# Side-chain replacements in a minibinder against EF_2458

The target was the UPF0358 protein EF_2458, or possibly one domain of it. Its site was largely helical, with a hydrophobic patch beside a stretch of polar and charged side chains.

Target sequence: MDEGISKKFAIQLLEDDAERIKMLIRNQKNSLCISQCKAFEEVVDTQMYGFSRQVTYATRLGILTNDEGHRLLSDLERELNQLYTDVYEETQEKNEIGKEG

Starting 77-residue minibinder: MSSLEKFEFAIKMFHEFNRAVREAKRPGNRKKLREKLDEFDEKTDEVISVEDEEEAREKRREAKETLEEIKEIARSP

Structure prediction before any mutation:
């Protein structure tokens, strides 16, 4: 119970904000607006920028290692890509036939 | 400021910024917030970078002022 407390606290704060970003995309699945809504993409893009700055500050301050920061960013990006892919495939099936697959 | 205190400040600043972006429903307001992003990040970075406690206090005041401007932009009709 030493450096792990500070690191666990930092990771929890960052994971909370990452979850808020994921919830933005999850809430859009019902409207299928993600690929057709530039305003939504801009909001998510700004959220991702802010999150990346939080992670950058955490690594610069020695709270997280570079590997830990990169992993947090990579995990979130992967989850967002998966969420976008799920909705994107639904949109493509409605609009086009012969989607590359 | 300790590293943990600096981290907590930076996290809170961007948490609040991201909240303001989410709460701003007008595209024009979101665009203005996005244009403010570099300045806001710069103000946050200044707080993190300064070693002198009195200067850090001044930079925190400036950064919080910028955050209040951001919240005001988000609320604008």
């Amino acid at each position: 119970m030493d450096e792990g407390i500070s690191k666990k606290f930092a990771i929890q704060l960052l994971e909370d904000d990452a979850e808020r970003i994921k919830m933005l995309i999850r809430n859009q699945k019902n409207s299928l607006c993600i690929s057709q809504c530039k305003a939504f993409e801009e909001v998510v893009d700004t959220q991702m920028y802010g999150f990346s700055r939080q992670v950058t500050y955490a690594t610069r301050l020695g709270i997280l290692t570079n590997d830990e920061g990169h992993r947090l960013l990579s995990d979130l990006e992967r989850e967002l890509n998966q969420l976008y892919t799920d909705v994107y495939e639904e949109t493509q099936e409605k609009n086009e036939i012969g989607k590359e697959g | 400021m300790s590293s943990l205190e600096k981290f907590e400040f930076a996290i809170k600043m961007f948490h609040e910024f991201n909240r303001a972006v989410r709460e701003a429903k007008r595209p024009g307001n979101r665009k203005k917030l996005r244009e403010k992003l570099d300045e806001f990040d710069e103000k946050t970075d200044e707080v993190i970078s300064v070693e002198d406690e009195e200067e850090a206090r001044e930079k925190r005041r400036e950064a919080k002022e910028t955050l209040e401007e951001i919240k005001e932009i988000a609320r604008s009709p």

All structures were computed, and the binding changes reflect a model's assessment of each interface rather than measurements. Each candidate was made from, and compared with, the best design so far, called the parent.

## 1. Position 3

The first candidate had alanine in place of Ser3, which grazed target Leu61 and Ile63. The predicted interaction was essentially unaffected. Alanine made the same marginal contacts and was not kept.

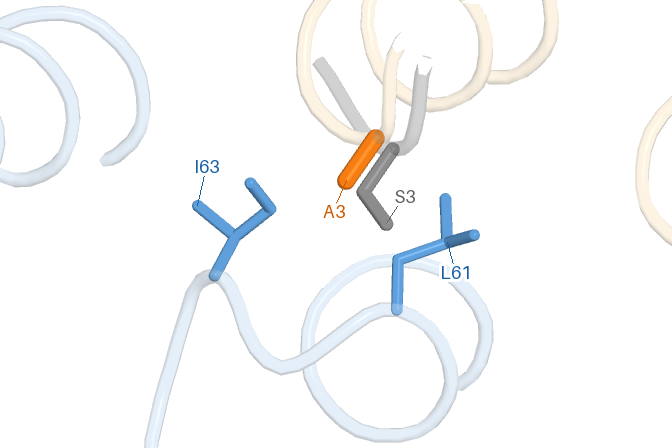
Alanine (orange) in place of Ser3 (gray), with target Leu61 and Ile63 (blue). Here and below, any dashes link polar atoms that lie close in one sampled model; the text counts only contacts that most of the models share.

## 2. Positions 3 and 18

Asparagine in place of Ser3 came with leucine in place of Asn18, a hydrogen-bond partner of target Gln47. According to the model, the pair likely had little effect on binding. Asn3 bonded to the backbone of target Leu61, while Leu18 lost a hydrogen bond and reached target Gly50. Gains and losses may have cancelled, and neither replacement was kept.

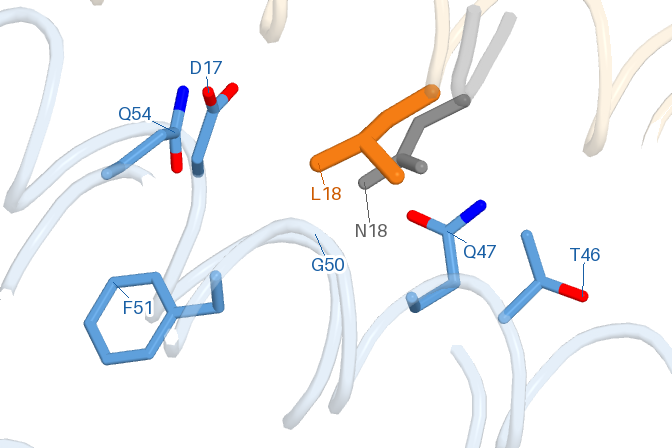
Leucine in place of Asn18, with target Gln47 and Gly50.

## 3. Positions 7 and 15

Methionine went in place of Phe7, which lay against target Ala10, Ala58 and Ile63, and arginine in place of His15, which touched target Asp17 and Arg20. This candidate was predicted to bind more strongly and became the parent.

Met7 kept the ring's contacts and added target Phe9. Arg15 formed a salt bridge with target Asp17 and a hydrogen bond to the backbone of target Leu13, despite the like charge of Arg20 nearby. Either the flexible chain or the charge pairing could have been responsible.

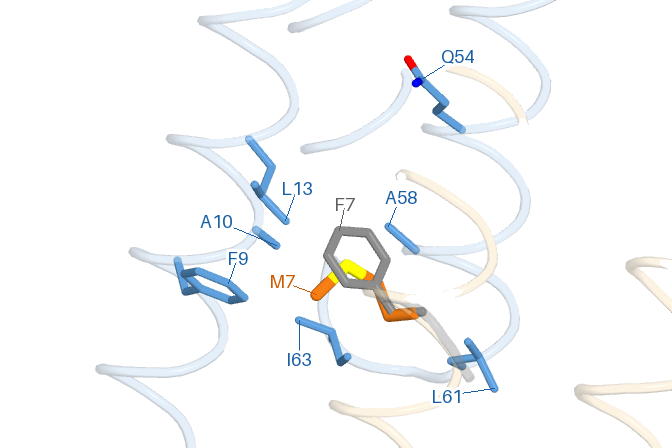
Methionine in place of Phe7, with target Phe9, Ala10, Ala58 and Ile63.

## 4. Position 48

On the binder's second helix, valine went in place of Ile48, which rested on target Tyr57 and Leu61. The modelled interaction benefited, and this candidate became the parent. Val48 retained only Tyr57, and binder Phe17 left target Thr46. These lost contacts did not explain the gain.

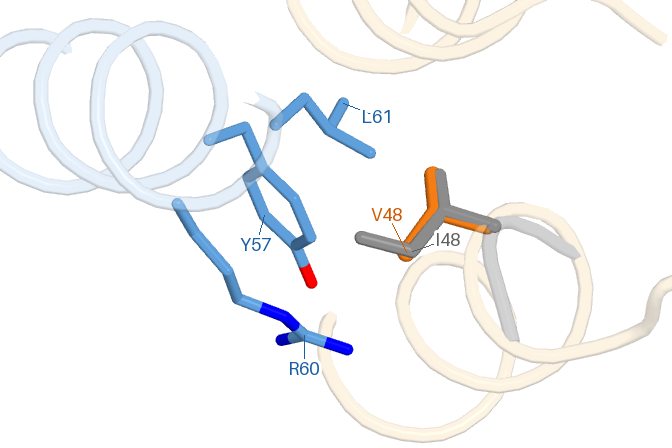
Valine in place of Ile48, with target Tyr57 and Leu61.

## 5. Position 7

Next came isoleucine in place of Met7, which now sat among target Ala10, Ala58 and Ile63. By the model's account, this likely diminished binding, so methionine stayed. Ile7 exchanged target Ile63 for Tyr57 and Leu61. Branching near the backbone may have suited this patch less well.

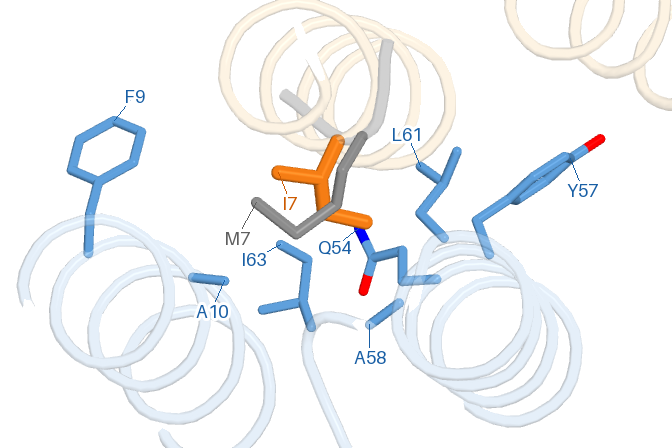
Isoleucine in place of Met7, with target Tyr57, Leu61 and Ile63.

## 6. Positions 18 and 44

This candidate had tyrosine in place of Asn18, beside target Gln47, and phenylalanine in place of Thr44, against target Tyr57. It was predicted to bind far less strongly and was dropped. Tyr18 hydrogen-bonded to target Gln54 and the Phe51 backbone instead of Gln47, while binder Ile11 lost its backbone bond to Gln54. Phe44 stayed on Tyr57. Either ring may have crowded the interface.

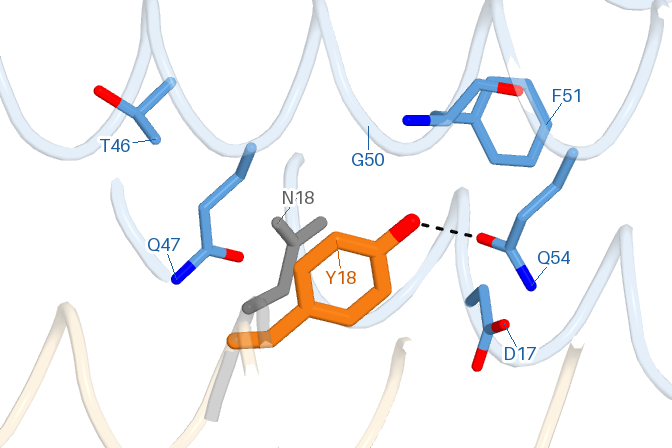
Tyrosine in place of Asn18, with target Gln47, Phe51 and Gln54.

## 7. Position 44

Isoleucine in place of Thr44 changed only that neighbour of target Tyr57. The computed interaction was about the same, and threonine stayed. Ile44 also leaned on the ring, suggesting that the threonine hydroxyl was dispensable.

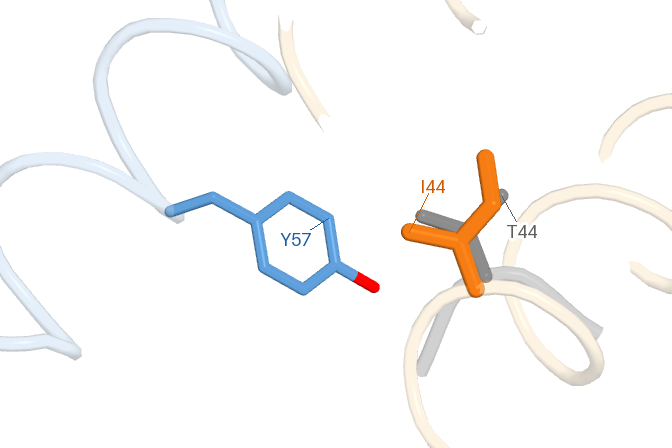
Isoleucine in place of Thr44, with target Tyr57.

## 8. Positions 22 and 44

Phenylalanine went in place of Arg22, which touched target Leu24 and hydrogen-bonded to Gln47, and valine in place of Thr44, on target Tyr57. The model suggested that the pair diminished binding, and the parent stood.

Val44 kept its contact. Phe22 reached further, to target Ile25, Gln28 and Val43, but gave up the hydrogen bond. Since position 44 had tolerated isoleucine, losing arginine seemed the likelier cause, though it was not isolated.

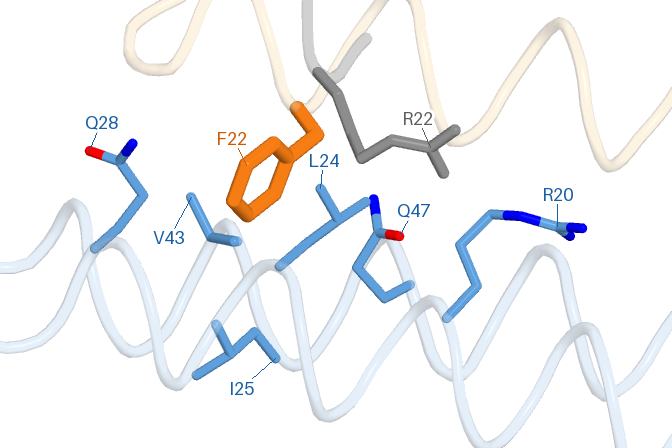
Phenylalanine in place of Arg22, with target Leu24, Ile25, Gln28, Val43 and Gln47.

## 9. Position 7

Tyrosine in place of Met7 returned a ring to the patch of target Ala10, Ala58 and Ile63. The candidate was expected to bind much less strongly and was set aside. Tyr7 kept those neighbours, added target Leu14 and bonded to the backbone of target Ala10, but binder Leu4 lost its contacts. Accommodating a rigid ring and its hydroxyl may have been costly.

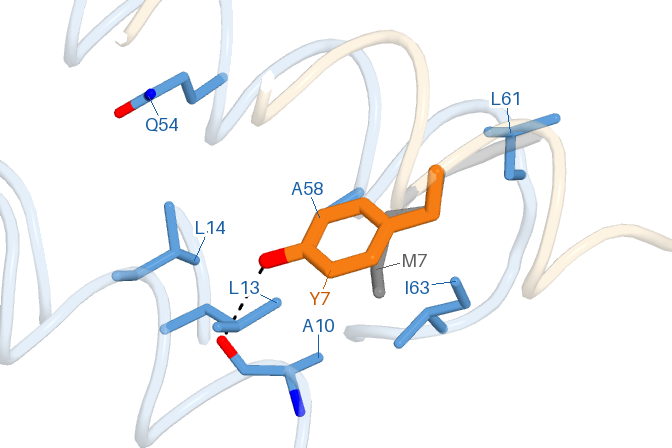
Tyrosine in place of Met7, with target Ala10, Leu14, Ala58 and Ile63.

## 10. Positions 10 and 45

Arginine in place of binder Ala10 accompanied leucine in place of Asp45. Both original residues met target Tyr57, and the aspartate formed a salt bridge with target Arg60. The predicted interaction suffered greatly, and neither was kept. Both new side chains touched Tyr57, and Arg10 reached target Gln54, but the salt bridge vanished. Added bulk, lost charge pairing or both could have contributed.

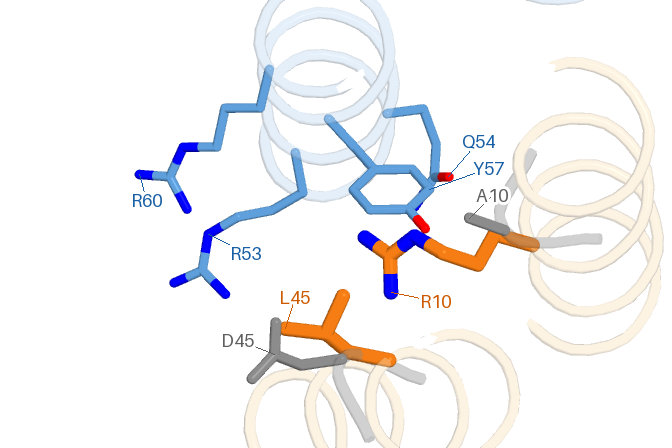
Arginine in place of Ala10 and leucine in place of Asp45, with target Gln54, Tyr57 and Arg60.

## 11. Position 10

Lysine in place of binder Ala10, against target Tyr57, was a lone replacement. The model indicated that it likely diminished binding severely, so alanine stayed. No reliable pose emerged from which to read contacts, but there may have been too little room for a long, charged side chain.

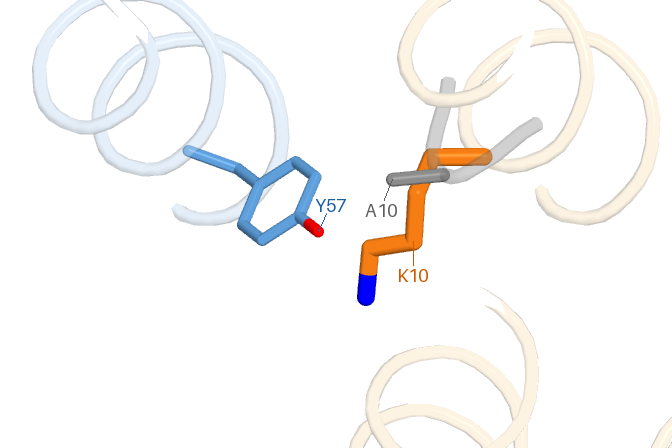
Lysine in place of Ala10, with target Tyr57.

## 12. Positions 8 and 45

Aspartate went in place of Glu8, which lay on target Phe9, and asparagine in place of Asp45, the partner of target Arg60. Predicted binding was far weaker, and the candidate was discarded. Asp8 left Phe9 and only brushed target Leu13, while Asn45 reduced the salt bridge to a hydrogen bond. Shorter reach or lost charge may have mattered.

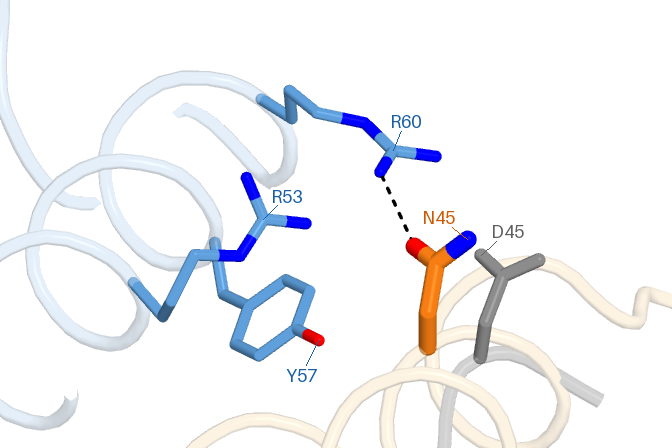
Asparagine in place of Asp45, with target Tyr57 and Arg60.

## 13. Position 4

Methionine went in place of Leu4, which contacted target Ser6 and Ile63. The modelled interaction was largely unaffected, and leucine remained. Met4 swapped Ile63 for target Phe9, apparently an even hydrophobic trade.

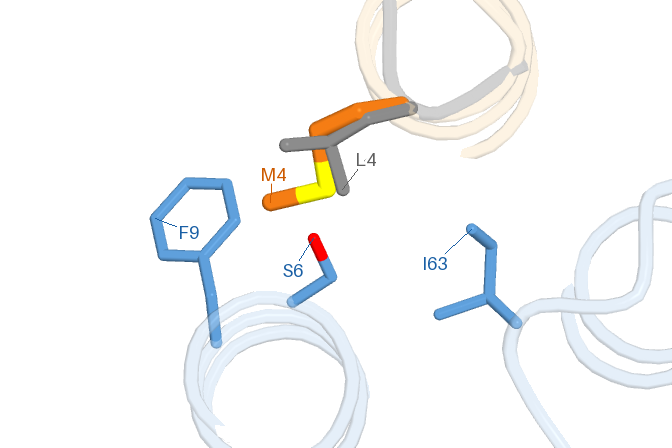
Methionine in place of Leu4, with target Ser6, Phe9 and Ile63.

## 14. Positions 15 and 22

Alanine in place of Arg15 and asparagine in place of Arg22 altered the partners of target Asp17 and Gln47, respectively. Judging by the model, the pair likely diminished binding sharply, and both arginines stayed. The shorter residues scarcely reached the target. The lost salt bridge, hydrogen bonds and packing presumably outweighed any relief of repulsion from target Arg20.

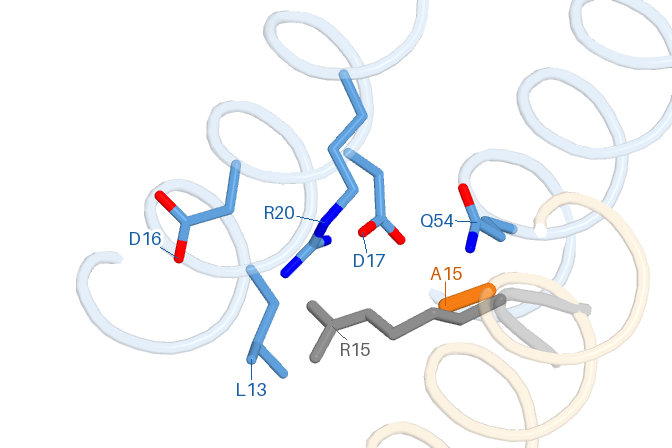
Alanine in place of Arg15, with target Leu13, Asp17 and Arg20.

## 15. Positions 7 and 14

Leucine went in place of Met7, in the hydrophobic patch, and arginine in place of Phe14, which spanned target Arg53, Gln54 and Tyr57. The candidate was predicted to bind less strongly and was not retained. Leu7 preserved methionine's contacts, whereas Arg14 shifted to target Gly50 and put positive charge near Arg53. That pointed to position 14 without clearing leucine.

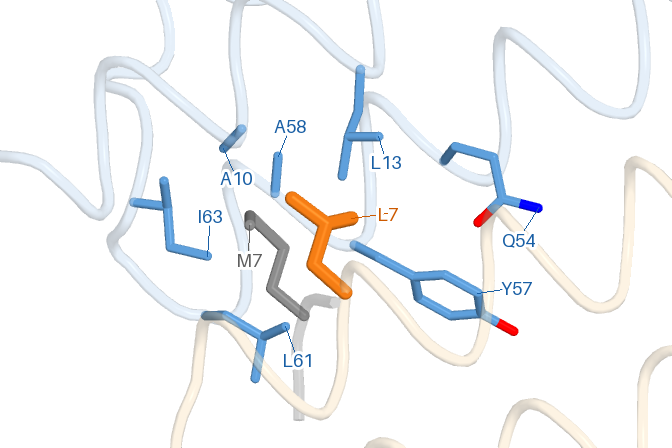
Leucine in place of Met7, with target Ala10, Ala58 and Ile63.

## 16. Position 11

Threonine went in place of Ile11, which nestled against target Leu13, Leu14 and Gln54. The computed interaction suffered, so isoleucine stayed. Thr11 hydrogen-bonded to Gln54 but lost both leucines, suggesting that nonpolar packing was worth more here.

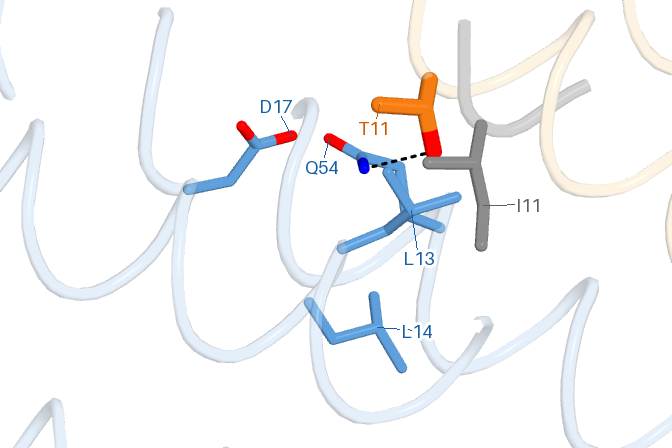
Threonine in place of Ile11, with target Leu13, Leu14 and Gln54.

## The best design and the target's preferences

Candidate 4 was the best overall, with methionine in place of Phe7, arginine in place of His15 and valine in place of Ile48. Its interface was confidently modelled and predicted to be far better than the starting one.

Final sequence: MSSLEKMEFAIKMFREFNRAVREAKRPGNRKKLREKLDEFDEKTDEVVSVEDEEEAREKRREAKETLEEIKEIARSP

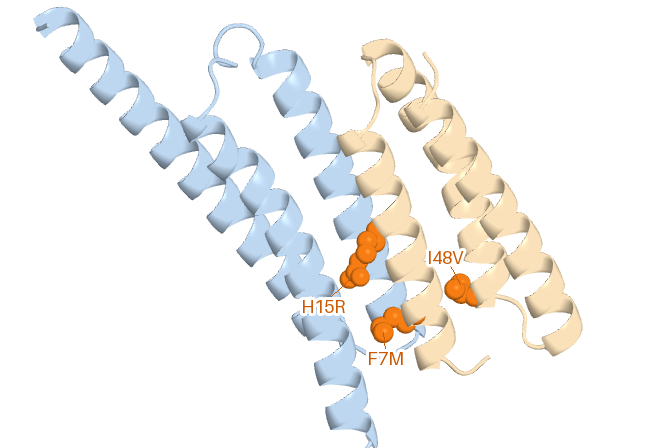
The final complex, with the target pale blue, the binder pale orange and the replaced side chains as orange spheres.

On the binder's first helix, the predictions favored flexible methionine at 7 and hydrophobic isoleucine at 11 for the target's nonpolar patch, with a small residue at 10 against target Tyr57. Paired replacements suggested, less firmly, an aromatic ring at 14 and long arginines at 15 and 22, reaching target Asp17 and Gln47. On the second helix, the predictions favored valine at 48 and, again from pairs, an acid at 45 facing target Arg60. Binder positions 3, 4 and 44 tolerated modest changes.

The predictions disfavored long, positive side chains at binder position 10, tyrosine or isoleucine at 7, threonine at 11, and large rings at 18 and 44 together.